A binder at this site on a bacterial DUF6145 family protein faces a mixed chemical problem. The helical surface sets aliphatic and aromatic side chains among polar and charged ones, with acidic loops nearby, so covering the nonpolar groups risks stripping water from their neighbours. All structures and binding outcomes described here are computed, and none comes from an experiment.

Target sequence: MYQDKVTLCGSNAYEKKYYLNPDFSGLPEQIKQELQIACVLFTAEVGGVLTLEFDEEGKLNFVTHVEDNDFFYDEIGSELMIKKLRQEKQDFWESLELYYKIFLLGEDEV

Starting nanobody sequence: EVQLVESGGGLVQPGGSLTLSCAASGFTVRDNAVAWYRQAPGKKRELVAYITWVDLIAYMDSVKGRFTISRDNAKNSVYLQMNSLRAEDTAVYYCAKIEAPKGSSRSGVQTYWGQGTLVTVSS

Backbone model:
């Protein structure tokens, strides 16, 4: 009944690593590249860790994490940059939300 | 009003190819998600291929590498190229418009169906 959140991908500026959840490896290469570019550029500019995850309703959320010893992280700036990222690629994010609902959650109406 | 009209179905031998067409009206394929579903007799309708307005494309596992979905925004149409056809591909194929339910962030999807086109793969 209650469904846990599902990680799509993440970028970690501390380790300079990008992660894509293998459950999404079936996405077209252009889409996977666009995800990686968006996430990696965000953390290169803002620092910290960015995780994109789907909530139980299928909405894509942008979650940031900052290590305790990162005193230079600009939390207000990061929120503004998240808002910008959402707005600039709104069609892309909405398309991914629909993909998730159809392929991973299954069609609700039958 | 939303309307989808499938065409291109027919009889084909195993290993053959067929191209299905879906002409859309009442919405634009450029701005919407469109999918192909199929239903064999006595079976549940299943998703075959899916394409969104940003060309996010997905296929069910059994058709990957054999089927290709595409769209033509100028003709407001979506296509399914089916190659290396097998008897198990025999079904009525439906074109569908898929969207999030009104109210955004709600679970599930809303689907609008065409009438279907029959594909028979037979020796």
């Amino acid at each position: 009944m209650y469904q846990d959140k599902v990680t799509l991908c993440g970028s970690n500026a501390y380790e300079k690593k990008y992660y894509l959840n293998p459950d999404f490896s079936g996405l077209p290469e252009q889409i996977k590249q666009e995800l990686q570019i968006a996430c990696v550029l965000f953390t290169a500019e803002v620092g910290g860790v960015l995780t994109l995850e789907f909530d139980e309703e299928g909405k894509l959320n942008f979650v940031t994490h900052v290590e305790d010893n990162d005193f230079f992280y600009d939390e207000i700036g990061s929120e503004l940059m998240i808002k910008k990222l959402r707005q600039e690629k709104q069609d892309f994010w909405e398309s991914l939300e629909l993909y998730y609902k159809i392929f991973l959650l299954g069609e609700d109406e039958v | 009003e939303v309307q989808l009209v499938e065409s291109g179905g027919g009889l084909v031998q195993p290993g053959g190819s067929l191209t299905l067409s879906c002409a859309a009206s009442g919405f634009t394929v450029r701005d919407n998600a469109v999918a192909w579903y199929r239903q064999a007799p006595g079976k549940k309708r299943e998703l075959v291929a899916y394409i969104t307005w940003v060309d996010l494309i997905a296929y069910m596992d059994s058709v990957k590498g054999r089927f290709t979905i595409s769209r033509d925004n100028a003709k407001n149409s979506v296509y399914l190229q089916m190659n290396s056809l097998r008897a198990e591909d025999t079904a009525v194929y439906y074109c569908a418009k898929i969207e999030a339910p009104k109210g955004s962030s709600r679970s599930g999807v809303q689907t609008y169906w065409g009438q279907g086109t029959l594909v028979t793969v037979s020796s």

Residues are numbered sequentially along each chain, not by an antibody scheme. Each design is made from, and compared with, the best one so far, called the template.

D55N+A100R seems to enhance predicted affinity. In CDR3, Ala100 only grazes target Leu98 and Lys101, whereas Arg100 forms salt bridges with target Asp91 and Glu94. In CDR2, Asp55 brushes target Pro28, and Asn55 has no stable partner. Nearby packing shifts, and binder Arg106 loses a backbone hydrogen bond to target Lys101. A long cationic side chain reaching an acidic patch is a plausible source of the gain, although neither substitution is tested alone. Both enter the template.

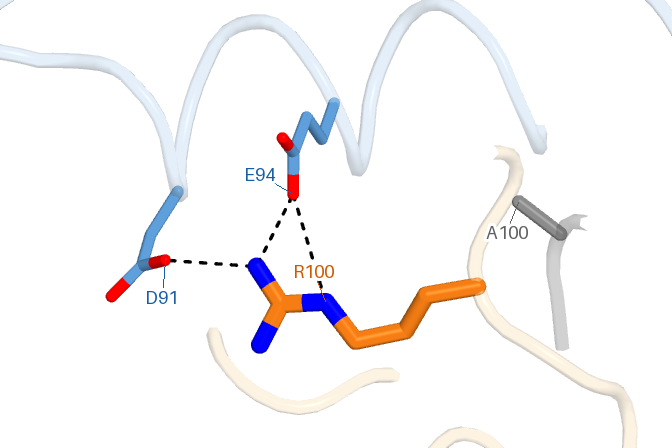
A100R is shown with target Asp91 and Glu94, with the old binder laid onto the new pose, the old side chain gray, the new one orange and target residues blue. These views use one predicted model apiece and draw its polar contacts as dashes; only those that persist from model to model count as bonds in the text.

In mutant V34I+A58H, modelled target binding is diminished. Position 34 in CDR1 makes no lasting target contact as valine or isoleucine. In CDR2, His58 rests against target Tyr99 and Phe103, as alanine does. The contacts do not reveal which substitution is responsible, and neither is kept.

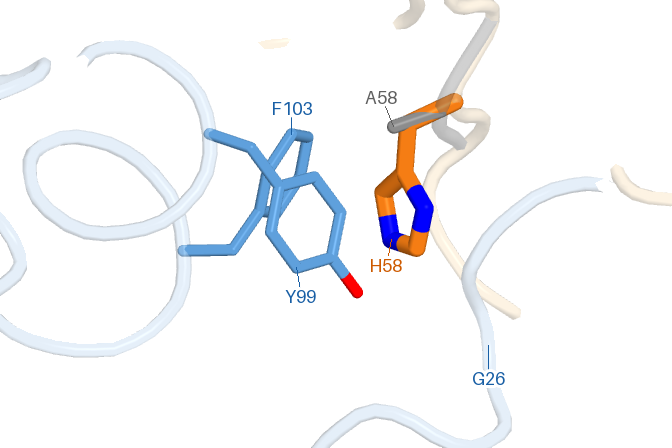
A58H is shown with target Gly26, Tyr99 and Phe103.

For binding to the target, A58H alone is predicted to be detrimental. Histidine is therefore enough to cause a loss without V34I. Its partners remain target Tyr99 and Phe103, which suggests that a small methyl group suits these aromatic rings better than a larger, more polar imidazole. The template retains Ala58.

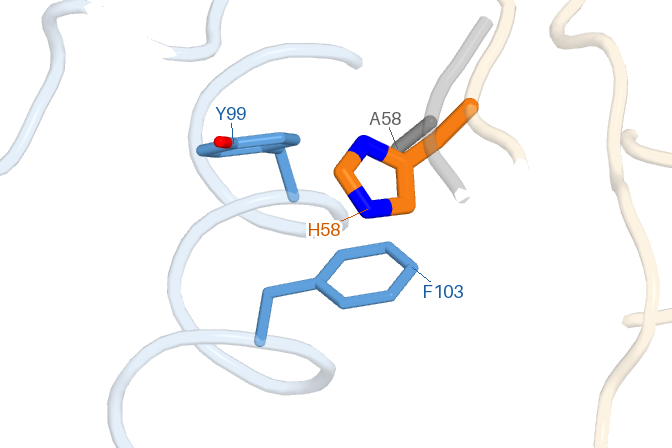
A58H is shown with target Tyr99 and Phe103.

Between the template and the Y50R+Y59L variant, the better predicted binder is the template, by a wide margin. In its CDR2, Tyr50 lies against target Tyr99, Ile102 and Phe103, while Tyr59 only skims Phe103. The variant cannot be placed reliably on the target, so its contacts are unknown. Putting a charge against this hydrophobic patch is a likely cost, but a contribution from Y59L cannot be excluded.

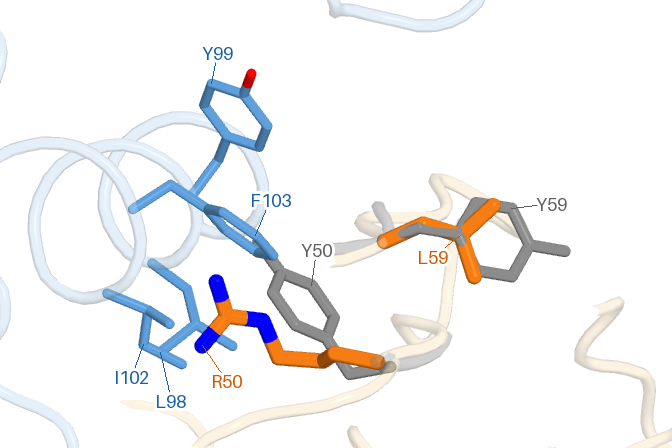
Y50R+Y59L is shown with target Leu98, Tyr99, Ile102 and Phe103, with the variant laid onto the template's pose.

R106T seems to diminish computed affinity and is not kept. Arg106 in CDR3 forms a salt bridge with Glu57 in a target loop, whereas the short, uncharged threonine finds no steady partner. Binder Leu56 regains contact with target Leu96. The loss may reflect position 106 disengaging from the target altogether, and need not mean that its charge is essential.

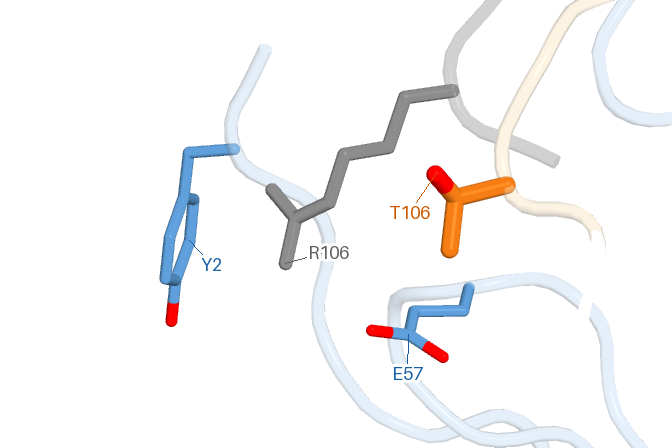
R106T is shown with target Tyr2 and Glu57.

In mutant T52D, predicted target binding is greatly enhanced. Thr52 in CDR2 both hydrogen-bonds to target Ser95 and packs against it, while Asp52 keeps only the hydrogen bond. Binder Ala58 also loses contact with target Tyr99. A carboxylate may be a stronger acceptor for the serine hydroxyl, though the contacts alone do not explain so large a gain. Asp52 joins Asn55 and Arg100 in the template.

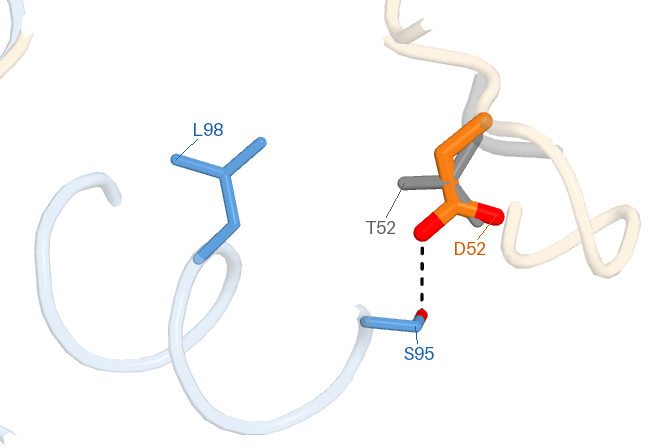
T52D is shown with target Ser95 and Leu98.

For binding to the target, D52N+R106L is computed to be strongly detrimental. Asn52 still hydrogen-bonds to target Ser95, and Leu106 still touches target Glu57 but cannot form a salt bridge. Binder Ala58 recovers its contact with target Tyr99. With both partners retained, the loss of charge at one or both positions is a reasonable explanation, but their shares cannot be separated. The template is unchanged.

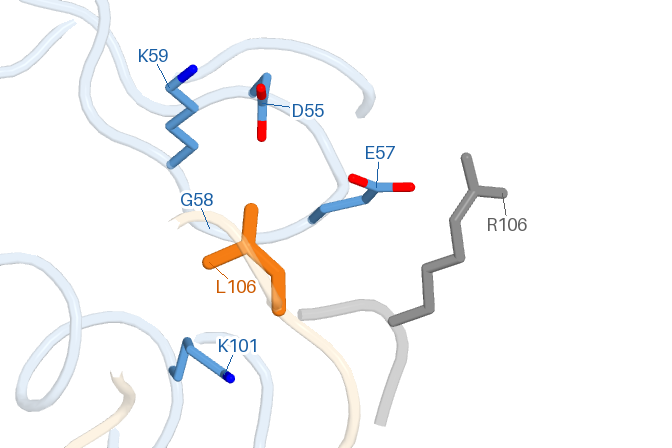
R106L is shown with target Asp55, Glu57, Gly58, Lys59 and Lys101, with the old binder laid onto the new pose.

Of the template and the D52T+R100A variant, the template is expected to bind far better. Thr52 keeps the hydrogen bond to target Ser95, but Ala100 gives up the salt bridges to target Asp91 and Glu94. Binder Ile98 and Pro101 also come away from target Leu98, and renewed contact between binder Tyr50 and target Tyr99 does not compensate. The result agrees with the benefit of Asp52, but does not establish how much Arg100 adds.

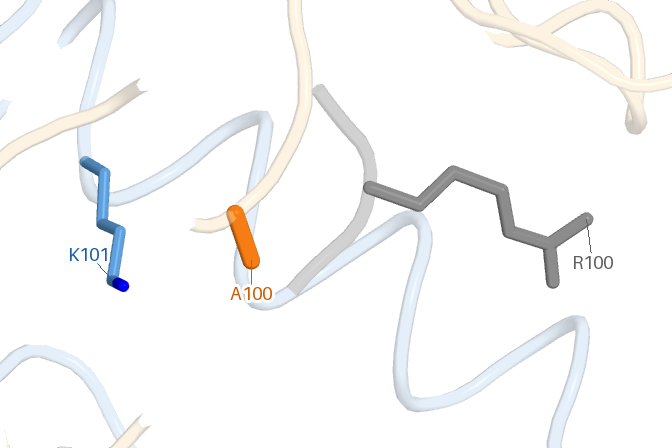
R100A is shown with target Lys101, with the old binder laid onto the new pose.

S105T+T111Q seems to leave predicted affinity intact. In CDR3, position 105 only grazes target Glu57 as either residue. Gln111 replaces threonine's marginal contacts with a hydrogen bond to the backbone of target Asp108, while the salt bridge from binder Arg106 to target Glu57 disappears. These changes may cancel, or both may matter little. Neither substitution is carried forward.

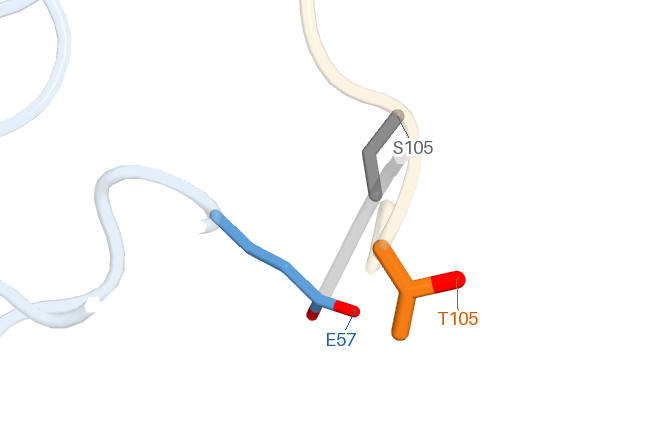
S105T is shown with target Glu57.

In mutant L56V+E99M, computed target binding is diminished. Leu56 in CDR2 sits against target Pro28, Ile31 and Tyr99, and the shorter valine no longer reaches Pro28. In CDR3, Glu99 brushes target Leu98, and Met99 has no stable contact. Less complete filling of the nonpolar patch could account for the loss, though E99M may also contribute. The pair is not kept.

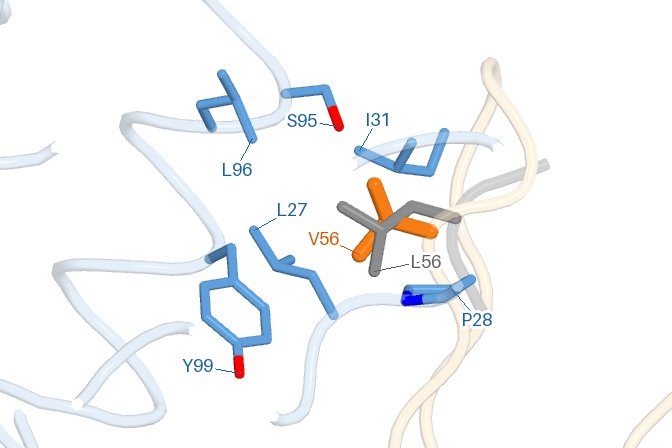
L56V is shown with target Leu27, Pro28, Ile31, Ser95, Leu96 and Tyr99.

For binding to the target, L56Y is predicted to be highly detrimental. Tyrosine meets the same target residues as leucine, Pro28, Ile31 and Tyr99, and binder Trp113 gains contact with target Val110. Lost partners therefore do not explain the result. The patch may accommodate a branched aliphatic side chain better than a large, flat ring bearing a hydroxyl. Leu56 stays in the template.

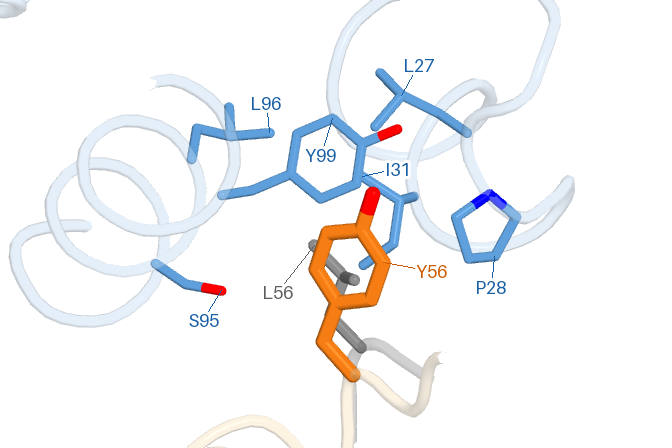
L56Y is shown with target Leu27, Pro28, Ile31, Ser95, Leu96 and Tyr99.

Between the template and the D52E+W53L variant, the better modelled binder is by far the template. Its Trp53, in CDR2, spans target Asp91, Glu94, Ser95 and Leu98 and hydrogen-bonds to the Asp91 backbone, beside the bond from binder Asp52 to Ser95. No dependable pose emerges for the variant. Leucine lacks the indole's breadth and hydrogen-bond donor, and glutamate's extra length could misplace the carboxylate, so either or both may be responsible.

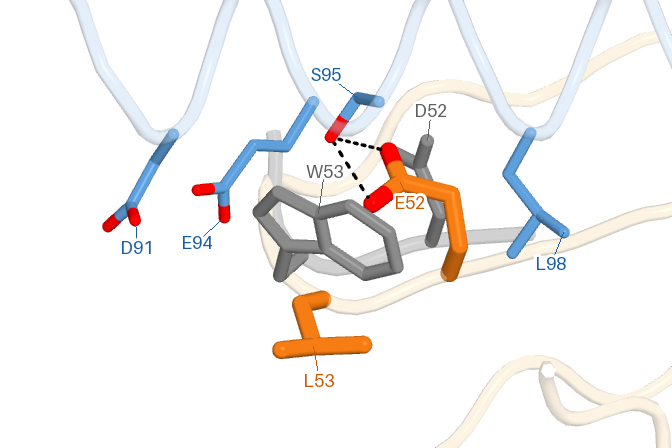
D52E+W53L is shown with target Asp91, Glu94, Ser95 and Leu98.

I57L seems to leave computed affinity about the same. Both isomers make only glancing contact with target Pro28, consistent with a peripheral role for this CDR2 position. The template keeps Ile57.

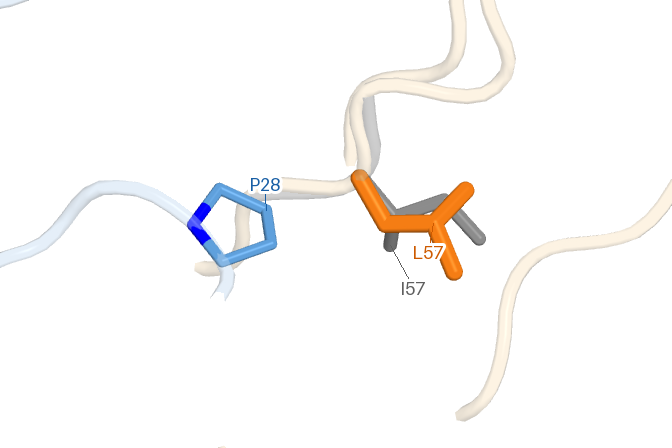
I57L is shown with target Pro28.

In mutant K102R, predicted target binding is preserved. This CDR3 position has no persistent target contact before or after the substitution, and its positive charge is conserved. The substitution is not adopted.

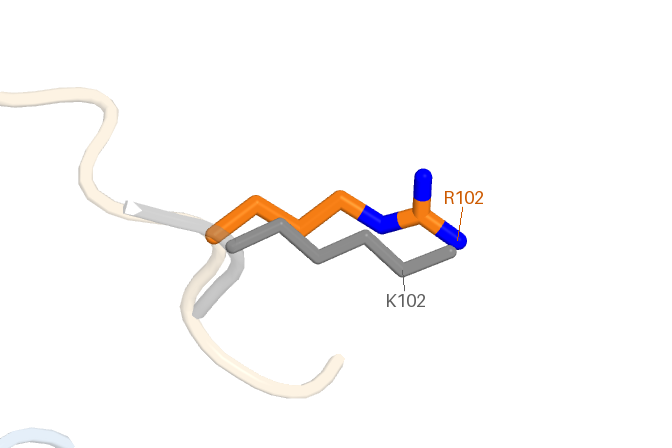
K102R is shown, with no target residue close enough to be drawn.

For binding to the target, Q110L is modelled as neutral. Binder Gln110 in CDR3 just reaches target Val110, and leucine makes no steady contact. Binder Arg106 loses its salt bridge to target Glu57, and binder Val109 leaves target Glu107, suggesting that these loop contacts are dispensable. The template stays as it is.

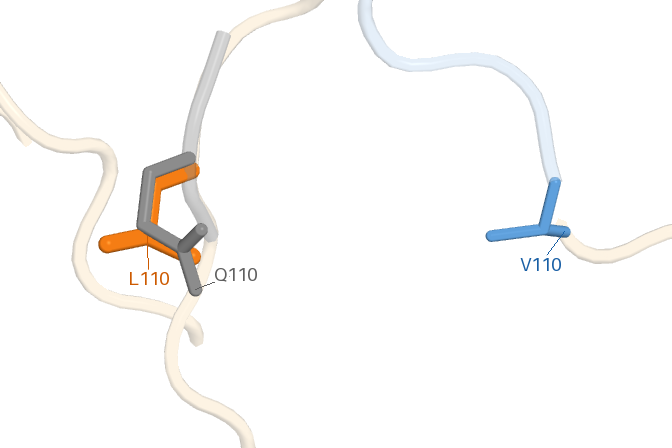
Q110L is shown with target Val110.

Of the template and the R106I+Q110E variant, neither is predicted to be the clearly better binder. Ile106 lies against target Met1 in place of arginine's packing and salt bridge with target Glu57, while Glu110 has no stable partner. The new nonpolar contact may compensate, although an effect of Q110E cannot be ruled out. The template is retained.

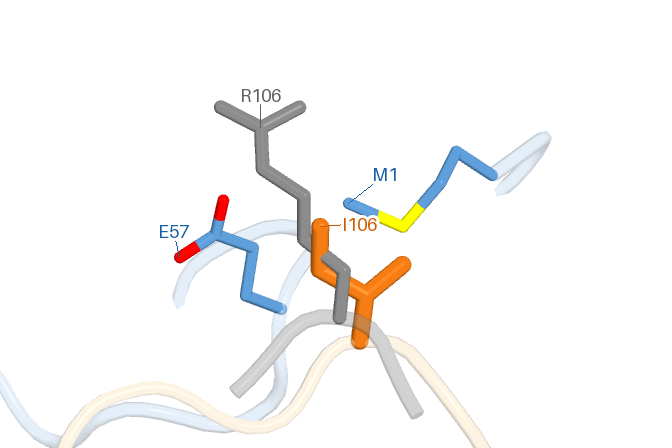
R106I is shown with target Met1 and Glu57.

The best design overall is T52D+D55N+A100R. It is predicted to bind far better than the starting nanobody, and its interface is modelled with confidence.

Final sequence: EVQLVESGGGLVQPGGSLTLSCAASGFTVRDNAVAWYRQAPGKKRELVAYIDWVNLIAYMDSVKGRFTISRDNAKNSVYLQMNSLRAEDTAVYYCAKIERPKGSSRSGVQTYWGQGTLVTVSS

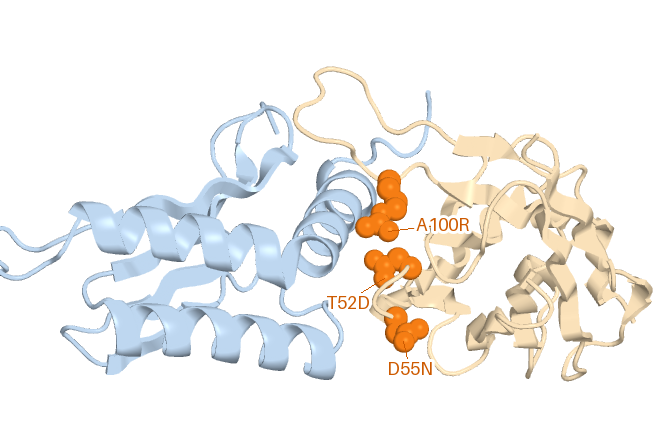
The final complex is shown with the target pale blue, the binder pale orange and the side chains changed by T52D+D55N+A100R as orange spheres.

The predictions favor a binder that pairs with the polar residues of the target's helical surface and closely fits the nonpolar ones. The clearest preference is for aspartate at binder position 52, facing target Ser95. Beside it, the broad ring of binder Trp53 covers the helix, and binder Arg100 pairs with target Asp91 and Glu94, although both are tested only in combined substitutions. On the nonpolar side, the favored arrangement has a medium aliphatic Leu56 against target Pro28, Ile31 and Tyr99, an aromatic Tyr50 against target Ile102 and Phe103, and a small Ala58 against Phe103. Binder Tyr37, Leu47, Ile98, Pro101 and Val109 complete the interface, but their preferences are untested.

The predictions disfavor tyrosine at binder position 56, histidine at 58 and threonine at 106, where some target contact may matter more than the salt bridge itself. They also disfavor the combinations that put a charge at 50, replace Asp52, or shrink Trp53 or Leu56. The substitutions tried at peripheral binder positions 57, 102, 105, 110 and 111 are tolerated but offer no predicted gain.